Student: The target is a DUF4156 domain-containing protein from Metallibacterium scheffleri: MPTASELRVKVADTLMVSGCKFLGTVTGQGFFVQNAENAARGKAADMGANRIVWLTIQDGETPNASGNAYLCQE

The starting nanobody is: QVQLVESGGGLVQAGGSLRLSCAASGSTVSGKNVGWYRQAPGKQRELVAAIYSDGGLYYADSVKGRFTISRDNAKNTVYLQMNSLKPGDTAVYYCNLILDDPYTSRHYWGQGTQVTVSS

Predicted complex (target, then binder):
Amino acid sequence: MPTASELRVKVADTLMVSGCKFLGTVTGQGFFVQNAENAARGKAADMGANRIVWLTIQDGETPNASGNAYLCQE
Amino acid sequence: QVQLVESGGGLVQAGGSLRLSCAASGSTVSGKNVGWYRQAPGKQRELVAAIYSDGGLYYADSVKGRFTISRDNAKNTVYLQMNSLKPGDTAVYYCNLILDDPYTSRHYWGQGTQVTVSS
């Protein structure tokens, strides 16, 4: 189950984050692809992000996800 | 560096039990995602059980009710108790630890331990 802080980071595309503050790139790992996505969202949340734009999402034996974290005015 | 050493495999008759151990060094098992995978010859490696950083558990349907994953933080070891073993459980069993910090984000594997279940 994703945490409350992971849920605060919404998935976006590059147009949706135009004008937002780029905070950095995060990577997550997991046993399942959703675990990897949630791990990356958690790292983004720890940076103060409220949006993530995925760069890669890889399923398979060792799933992983990478994305750019942003802080957008709400 | 993180190292994982599996032990406890062997030959056992159907219906028997084994306990596998995964001893870690270079990282704690406390607060980590740790899993047991198995690979039978000619098949893909599959996750059979996991214990998550928050204590949550996963079991594959084929082992649910028969296998139990646990960890002993004081011994820095994760266990897989395997009961009611079947010939279909024959495989090499691998321990996997996810280390996920700002500088390292990857899966670590042991070399595996063979489990053979005879009918």
């Amino acid at each position: 189950m994703p945490t409350a802080s992971e849920l605060r980071v919404k998935v976006a595309d590059t147009l949706m984050v135009s004008g937002c503050k780029f905070l950095g790139t995060v990577t997550g790992q997991g046993f399942f692809v959703q675990n990897a996505e949630n791990a990356a969202r958690g790292k983004a949340a720890d940076m103060g992000a409220n949006r993530i734009v995925w760069l890669t999402i890889q399923d398979g034996e060792t799933p992983n996800a990478s994305g750019n974290a942003y802080l957008c005015q709400e | 560096q993180v190292q994982l050493v599996e032990s406890g495999g062997g030959l056992v008759q159907a219906g028997g039990s084994l306990r596998l151990s995964c001893a870690a060094s270079g990282s704690t098992v406390s607060g980590k995602n740790v899993g047991w995978y198995r690979q039978a010859p000619g098949k893909q490696r599959e996750l059979v059980a996991a214990i998550y950083s928050d204590g949550g558990l996963y079991y594959a349907d084929s082992v649910k009710g028969r296998f139990t994953i646990s960890r002993d933080n004081a011994k820095n070891t994760v266990y897989l108790q395997m009961n009611s073993l079947k010939p279909g459980d024959t495989a090499v069993y691998y321990c996997n630890l996810i280390l996920d910090d700002p500088y390292t984000s990857r899966h670590y594997w042991g070399q595996g331990t063979q489990v053979t279940v005879s009918s």

How does it sit?

Tutor: Numbering runs sequentially along each chain. The binder surrounds target F31 with N33, Y37, L47, A50, Y52, I98 and H107, while L47 and Y58 meet target F32. Binder D100 and R45 form salt bridges with target K43 and E61, respectively. These structures, and the outcomes of all edits, are computed rather than measured.

Student: With that as the reference, what does G35→I do? This CDR1 glycine only grazes target F31.

Tutor: It brings a large predicted loss, with no reliable pose. A branched side chain probably crowds the space F31 occupies.

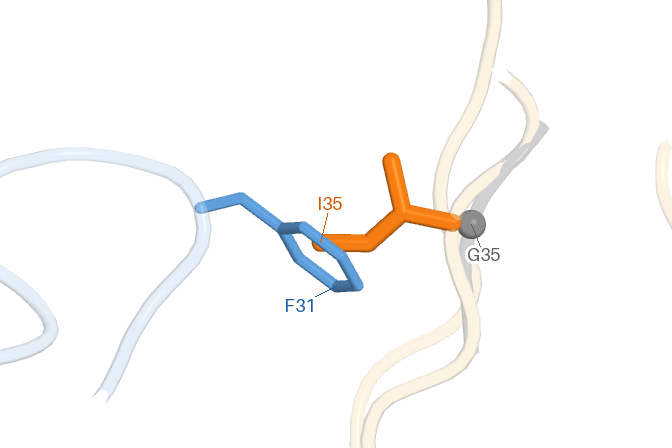
G35→I beside target F31, with old side chains gray, new ones orange and target residues blue. These views use one predicted model apiece and draw its polar contacts as dashes; only those that persist from model to model count as bonds in the text.

Student: How about Y58→K in CDR2, where the tyrosine rests against target F32?

Tutor: The predicted loss is large, and the binder finds no dependable placement. A flexible, charged lysine is likely a poor substitute for a ring against phenylalanine.

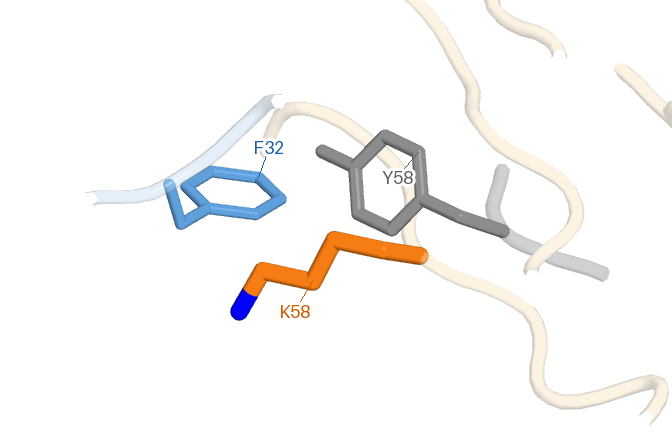
Y58→K beside target F32.

Student: And H107→I? This CDR3 histidine contacts target Q29, F31 and T62 and hydrogen-bonds to the G30 backbone.

Tutor: That gives a predicted gain and becomes the reference. Isoleucine keeps only the Q29 and T62 contacts, and binder Y37 loses its hold on target F31 and E61. However, binder Y103 gains a backbone-to-backbone hydrogen bond with target T27, and binder Y52 and D100 settle against target N35 and K43. The benefit may come from CDR3 reseating.

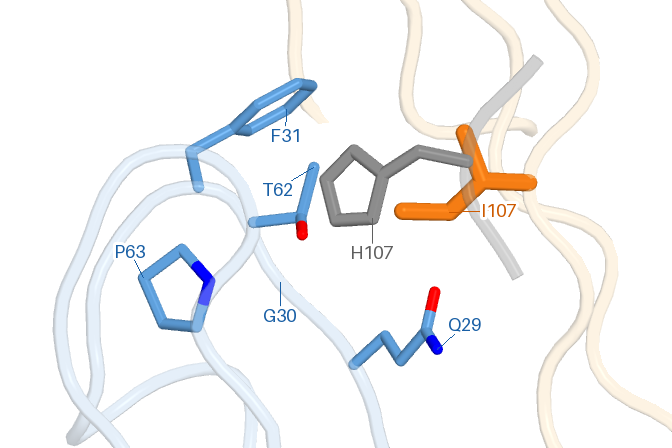
H107→I among target Q29, G30, F31, T62 and P63.

Student: What about N33→Y, A50→F, Y58→W and T104→D together? N33 and A50 touch target F31, Y58 touches F32, and T104's backbone hydrogen-bonds to K43.

Tutor: A large loss is predicted, without a credible pose. Bigger rings may overfill the space around the target's phenylalanines, though no single edit can be blamed.

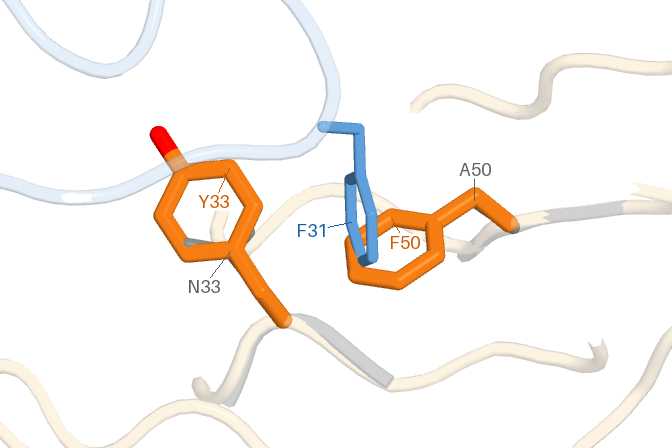
N33→Y and A50→F around target F31.

Student: What happens with D101→E, at a CDR3 residue that just brushes target K43?

Tutor: A predicted gain, so E101 joins the reference. It too only brushes K43. Binder W109 gains contact with target E61, while binder S105 loses contacts with target G28 and Q29. These shifts don't clearly explain the gain.

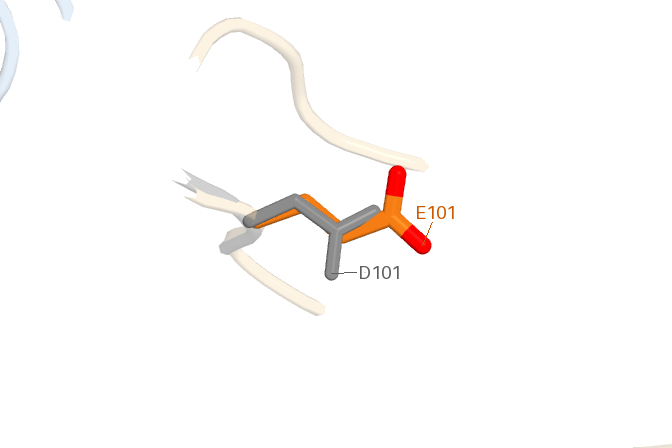
D101→E, with no target residue close enough to draw.

Student: And T104→L, where the backbone bonds to target K43?

Tutor: The variant suffers a large predicted loss, and leucine makes no consistent target contact. Since the original bond uses the backbone, threonine may matter by shaping the loop.

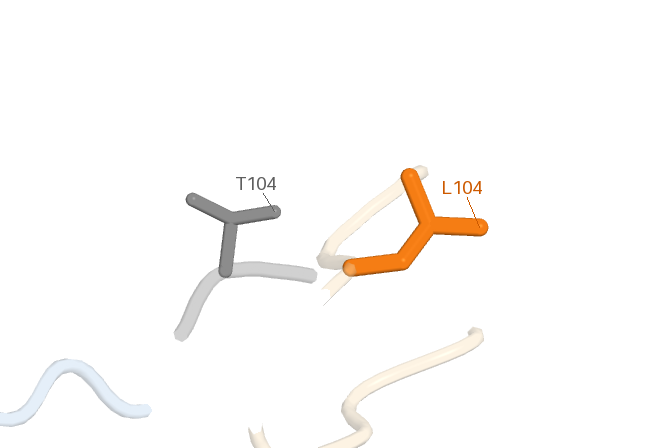
T104→L, with no target residue close enough to draw.

Student: V34 in CDR1 has only a glancing contact with target F31. What does V34→G do?

Tutor: It causes a large predicted loss, although that faint contact remains. Valine here usually points into the nanobody's core, so it may support the neighbours that hold F31.

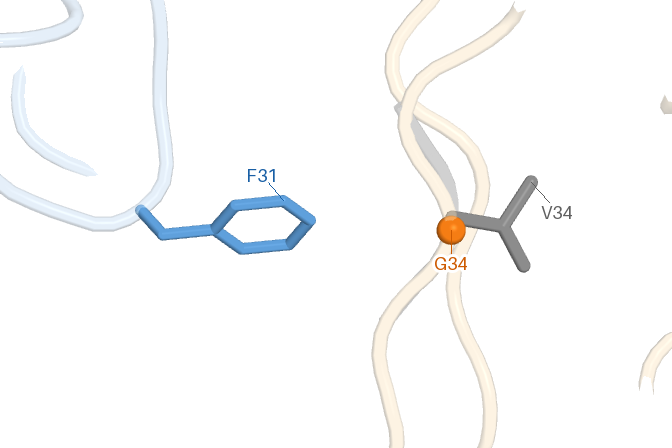
V34→G near target F31.

Student: Suppose we combine V34→N, Y52→G, D100→N and P102→S. V34 grazes target F31, Y52 touches F31 and hydrogen-bonds to N35, D100 pairs with K43, and P102 skims K43.

Tutor: The result is a large predicted loss and no trustworthy pose. Removing both an aromatic wall and the charge facing K43 is a plausible cause, but the effects can't be separated.

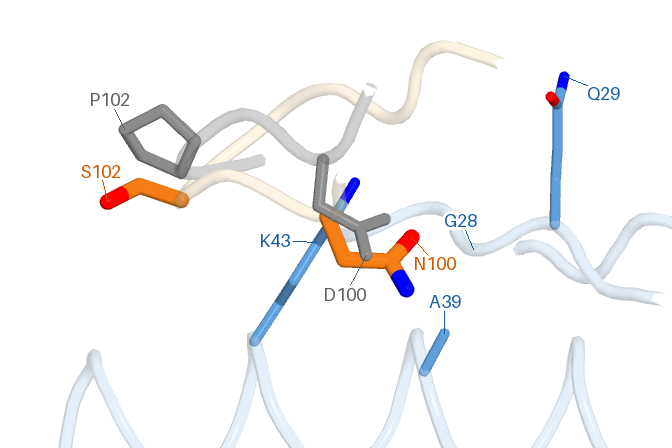
D100→N and P102→S with target G28, Q29, A39 and K43.

Student: How do G56→T, Y58→F, E101→D and I107→R fare? G56 in CDR2 has no regular contact, Y58 meets target F32, E101 brushes K43, and I107 touches Q29 and T62.

Tutor: They produce a large predicted loss. The binder docks differently, with T56 on target K21, F58 on G48 and L71, and R107 paired with D46. Undoing the helpful E101 may contribute, but nothing isolates it.

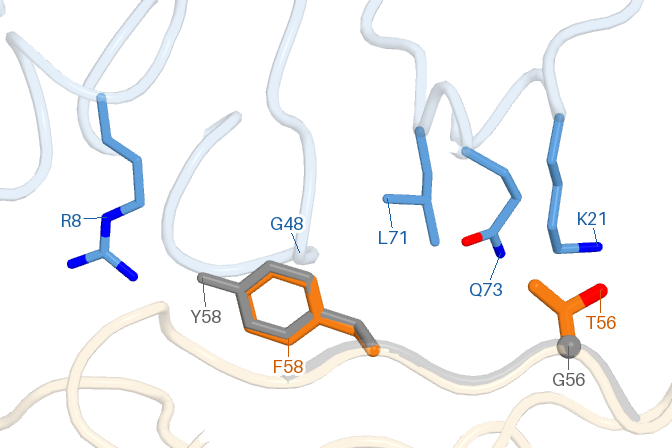
Y58→F and G56→T with target R8, K21, G48, L71 and Q73.

Student: What about G35→R, at the glycine skimming target F31?

Tutor: This is a large predicted loss. Arginine forms a salt bridge with target D46, but in another pose. As with isoleucine, the original arrangement seems to lack room for it.

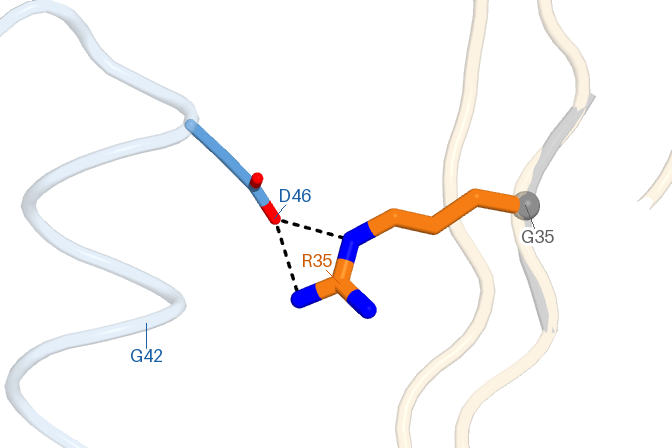
G35→R with target G42 and D46.

Student: And Y103→F? This CDR3 tyrosine lies against target M47 and bonds backbone to backbone with T27.

Tutor: The prediction is essentially unchanged, so the reference stays. Phenylalanine keeps both interactions, and binder S105 gains a hydrogen bond to the target Q29 backbone. The hydroxyl appears dispensable, as expected against a nonpolar methionine.

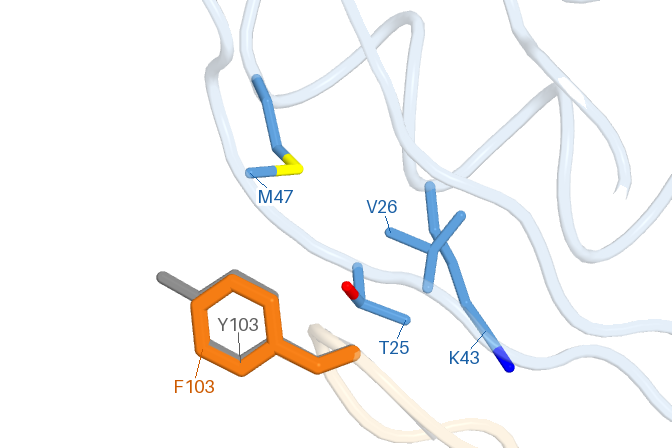
Y103→F near target T25, V26, K43 and M47.

Student: What comes of Y52→G, Y58→L, I98→F and Y103→V? Y52 contacts target F31 and N35, Y58 contacts F32, I98 in CDR3 covers Q29 through F31, and Y103 meets T27 and M47.

Tutor: A large predicted loss, with no convincing placement. Stripping rings from CDR2 while enlarging position 98 probably spoils the fit around F31 and F32, though individual effects are unknown.

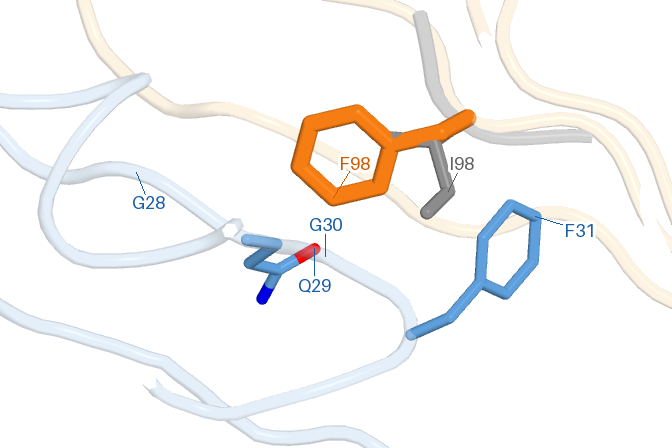
I98→F against target G28, Q29, G30 and F31.

Student: Consider V34→L, Y58→F, D100→E and Y103→F. The old residues respectively graze target F31, touch F32, pair with K43, and meet T27 and M47.

Tutor: Together they give a predicted loss. Most of those contacts survive, but E100 keeps the salt bridge without nestling against K43, and binder T104 loses its bond to that lysine. Glutamate's extra length may fit less snugly. Y103→F was neutral alone, which points toward the other edits.

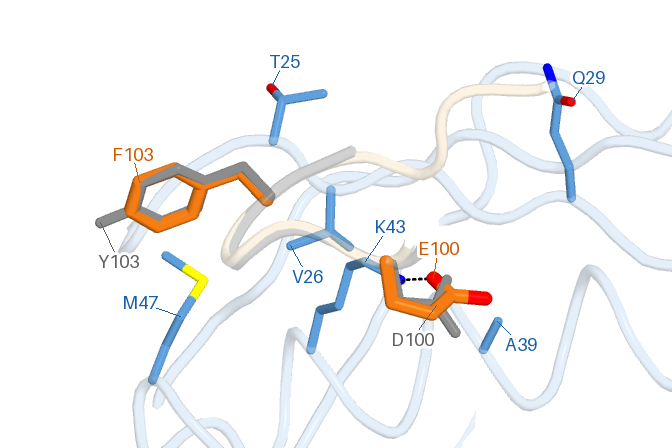
Y103→F and D100→E with target T25, V26, Q29, A39, K43 and M47.

Student: And N33→V, I98→T, Y103→L and T104→Q? N33 touches target F31, I98 spans Q29 through F31, Y103 meets T27 and M47, and T104 bonds to K43.

Tutor: The predicted loss is large, and no pose is well supported. A smaller, polar residue at 98 may cover F31 poorly, and replacing T104 may disturb the loop. Neither is isolated here.

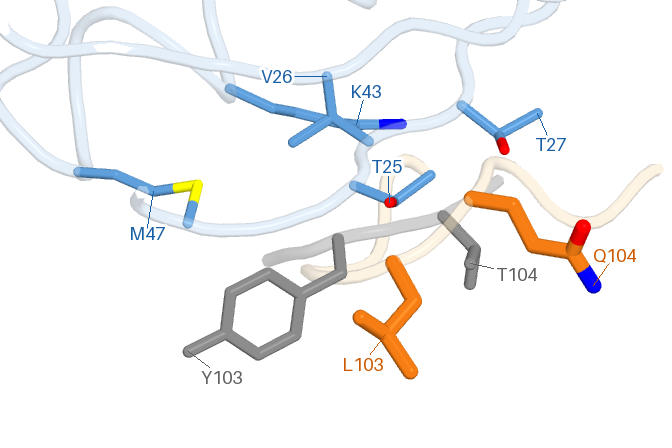
Y103→L and T104→Q with target T25, V26, T27, K43 and M47.

Student: What about G56→T, Y103→M, R106→F and I107→R? G56 lacks a regular contact, Y103 meets target T27 and M47, R106 grazes Q29, and I107 touches Q29 and T62.

Tutor: This variant earns a predicted gain, and all its edits enter the reference. M103 keeps the T27 and M47 interactions and reaches target G24. R107 still touches Q29 and T62, and adds hydrogen bonds to Q29 and the backbones of G30 and P63. T56 and F106 make little or no contact. Binder Y37 regains target F31 and E61, though binder T104 loses its K43 bond. The long side chains at 103 and 107 plausibly help, but credit belongs to the set.

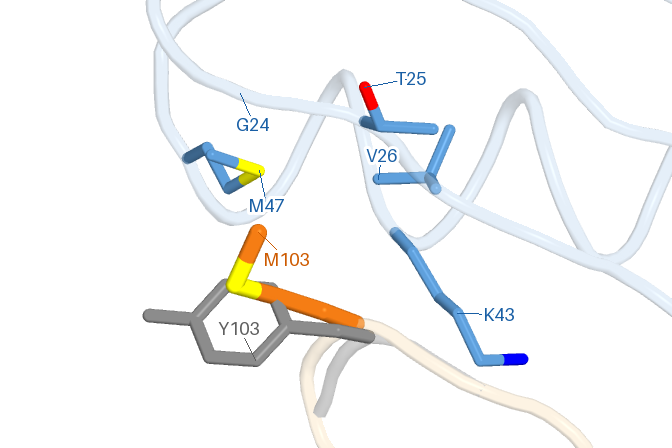
Y103→M with target G24, T25, V26, K43 and M47.

Student: T104 now only skims target T27 and K43. How does T104→D fare?

Tutor: It leads to a large predicted loss. The pose changes, and aspartate finds no lasting contact despite the lysine previously nearby. Like the leucine result, this suggests threonine supports the loop's shape.

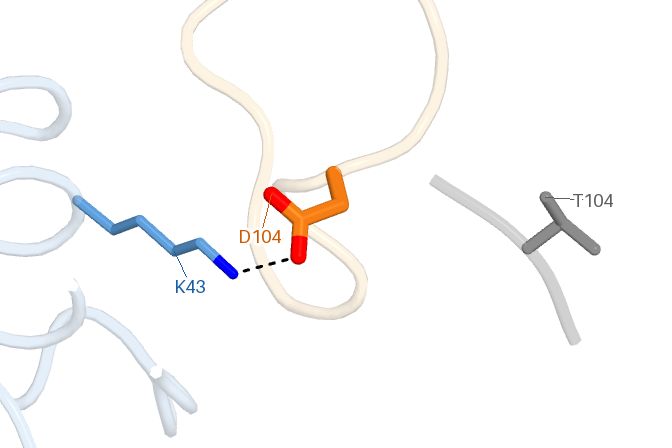
T104→D with target K43.

Student: And A50→I, where the CDR2 alanine sits against target F31?

Tutor: A large loss is predicted, and the binder has no reliable placement. Alanine probably leaves room for the ring that isoleucine would take away.

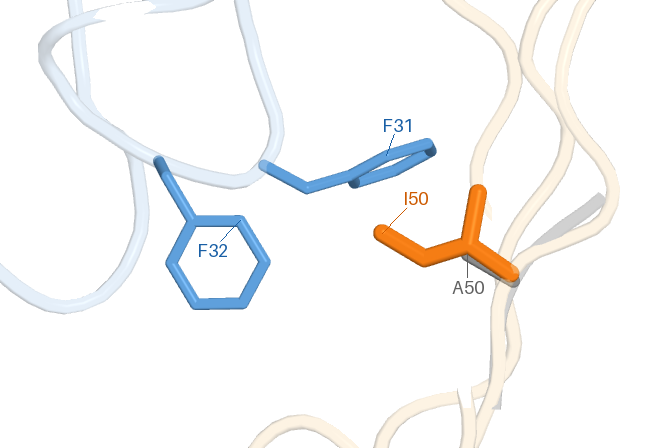
A50→I beside target F31 and F32.

Student: What does R107→H do? The arginine touches target Q29 and T62 and hydrogen-bonds to Q29, G30 and P63.

Tutor: The reversion incurs a large predicted loss. Histidine retains the Q29 and T62 interactions but loses the G30 and P63 backbone bonds. Binder M103 also leaves target M47, and binder S105 loses its bonds to target T27. Arginine's reach and hydrogen-bond donors likely help anchor the whole loop.

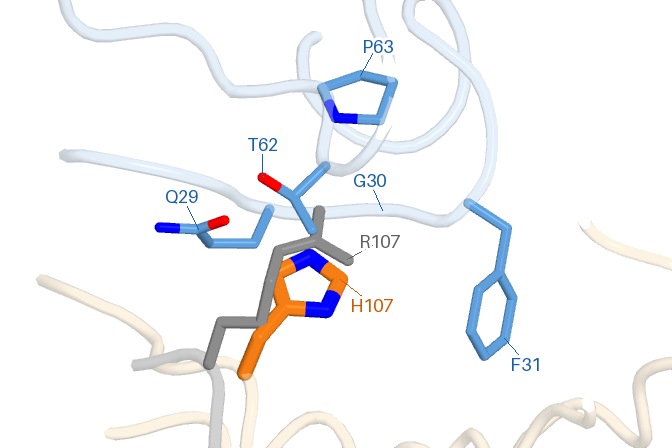
R107→H among target Q29, G30, F31, T62 and P63.

Student: How about P102→D, at the CDR3 proline grazing target K43?

Tutor: It shows a large predicted loss, with a different pose and no stable contact for aspartate. Proline's rigidity may be what holds this turn in place.

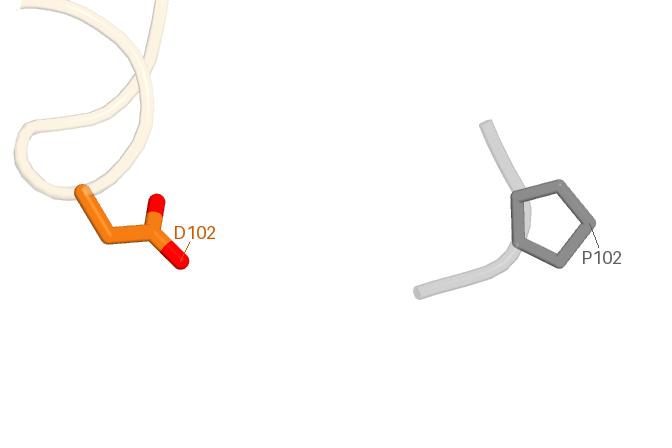
P102→D, with no target residue close enough to draw.

Student: Which design comes out best overall?

Tutor: The one carrying G56→T, D101→E, Y103→M, R106→F and H107→R, with a confidently modelled interface and a large predicted gain over the start: QVQLVESGGGLVQAGGSLRLSCAASGSTVSGKNVGWYRQAPGKQRELVAAIYSDGTLYYADSVKGRFTISRDNAKNTVYLQMNSLKPGDTAVYYCNLILDEPMTSFRYWGQGTQVTVSS

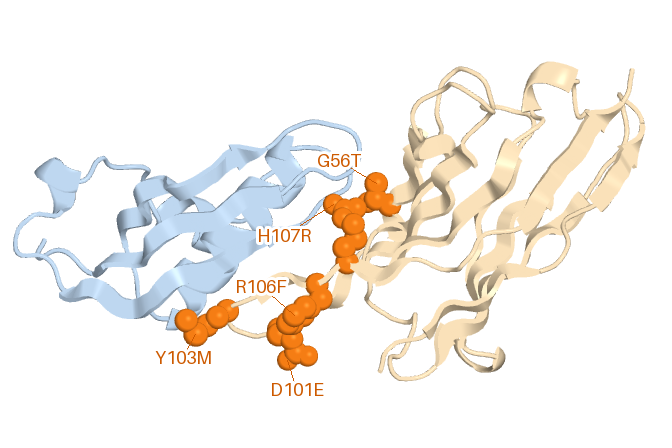
The final complex, with the target pale blue, the binder pale orange and side chains that differ from the start as orange spheres.

Student: So what does this target want from a binder?

Tutor: The predictions favor a fitted pocket for target F31, lined by binder N33, Y37, L47, A50, Y52 and I98, with small residues at 35 and 50 and a supporting valine at 34. Target F32 is best served by binder L47 and an aromatic Y58.

In CDR3, they favor aspartate at 100 facing target K43, glutamate over aspartate at 101, and a sizeable hydrophobic residue at 103 against target M47. The backbones of binder 103 and 105 bond to target T27, while arginine at 107 reaches the target G30 and P63 backbones.

They disfavor crowding the F31 pocket, putting lysine against F32, and replacing binder P102 or T104, even with an acid near target K43. Those residues make little direct contact, yet appear to keep the loop in position.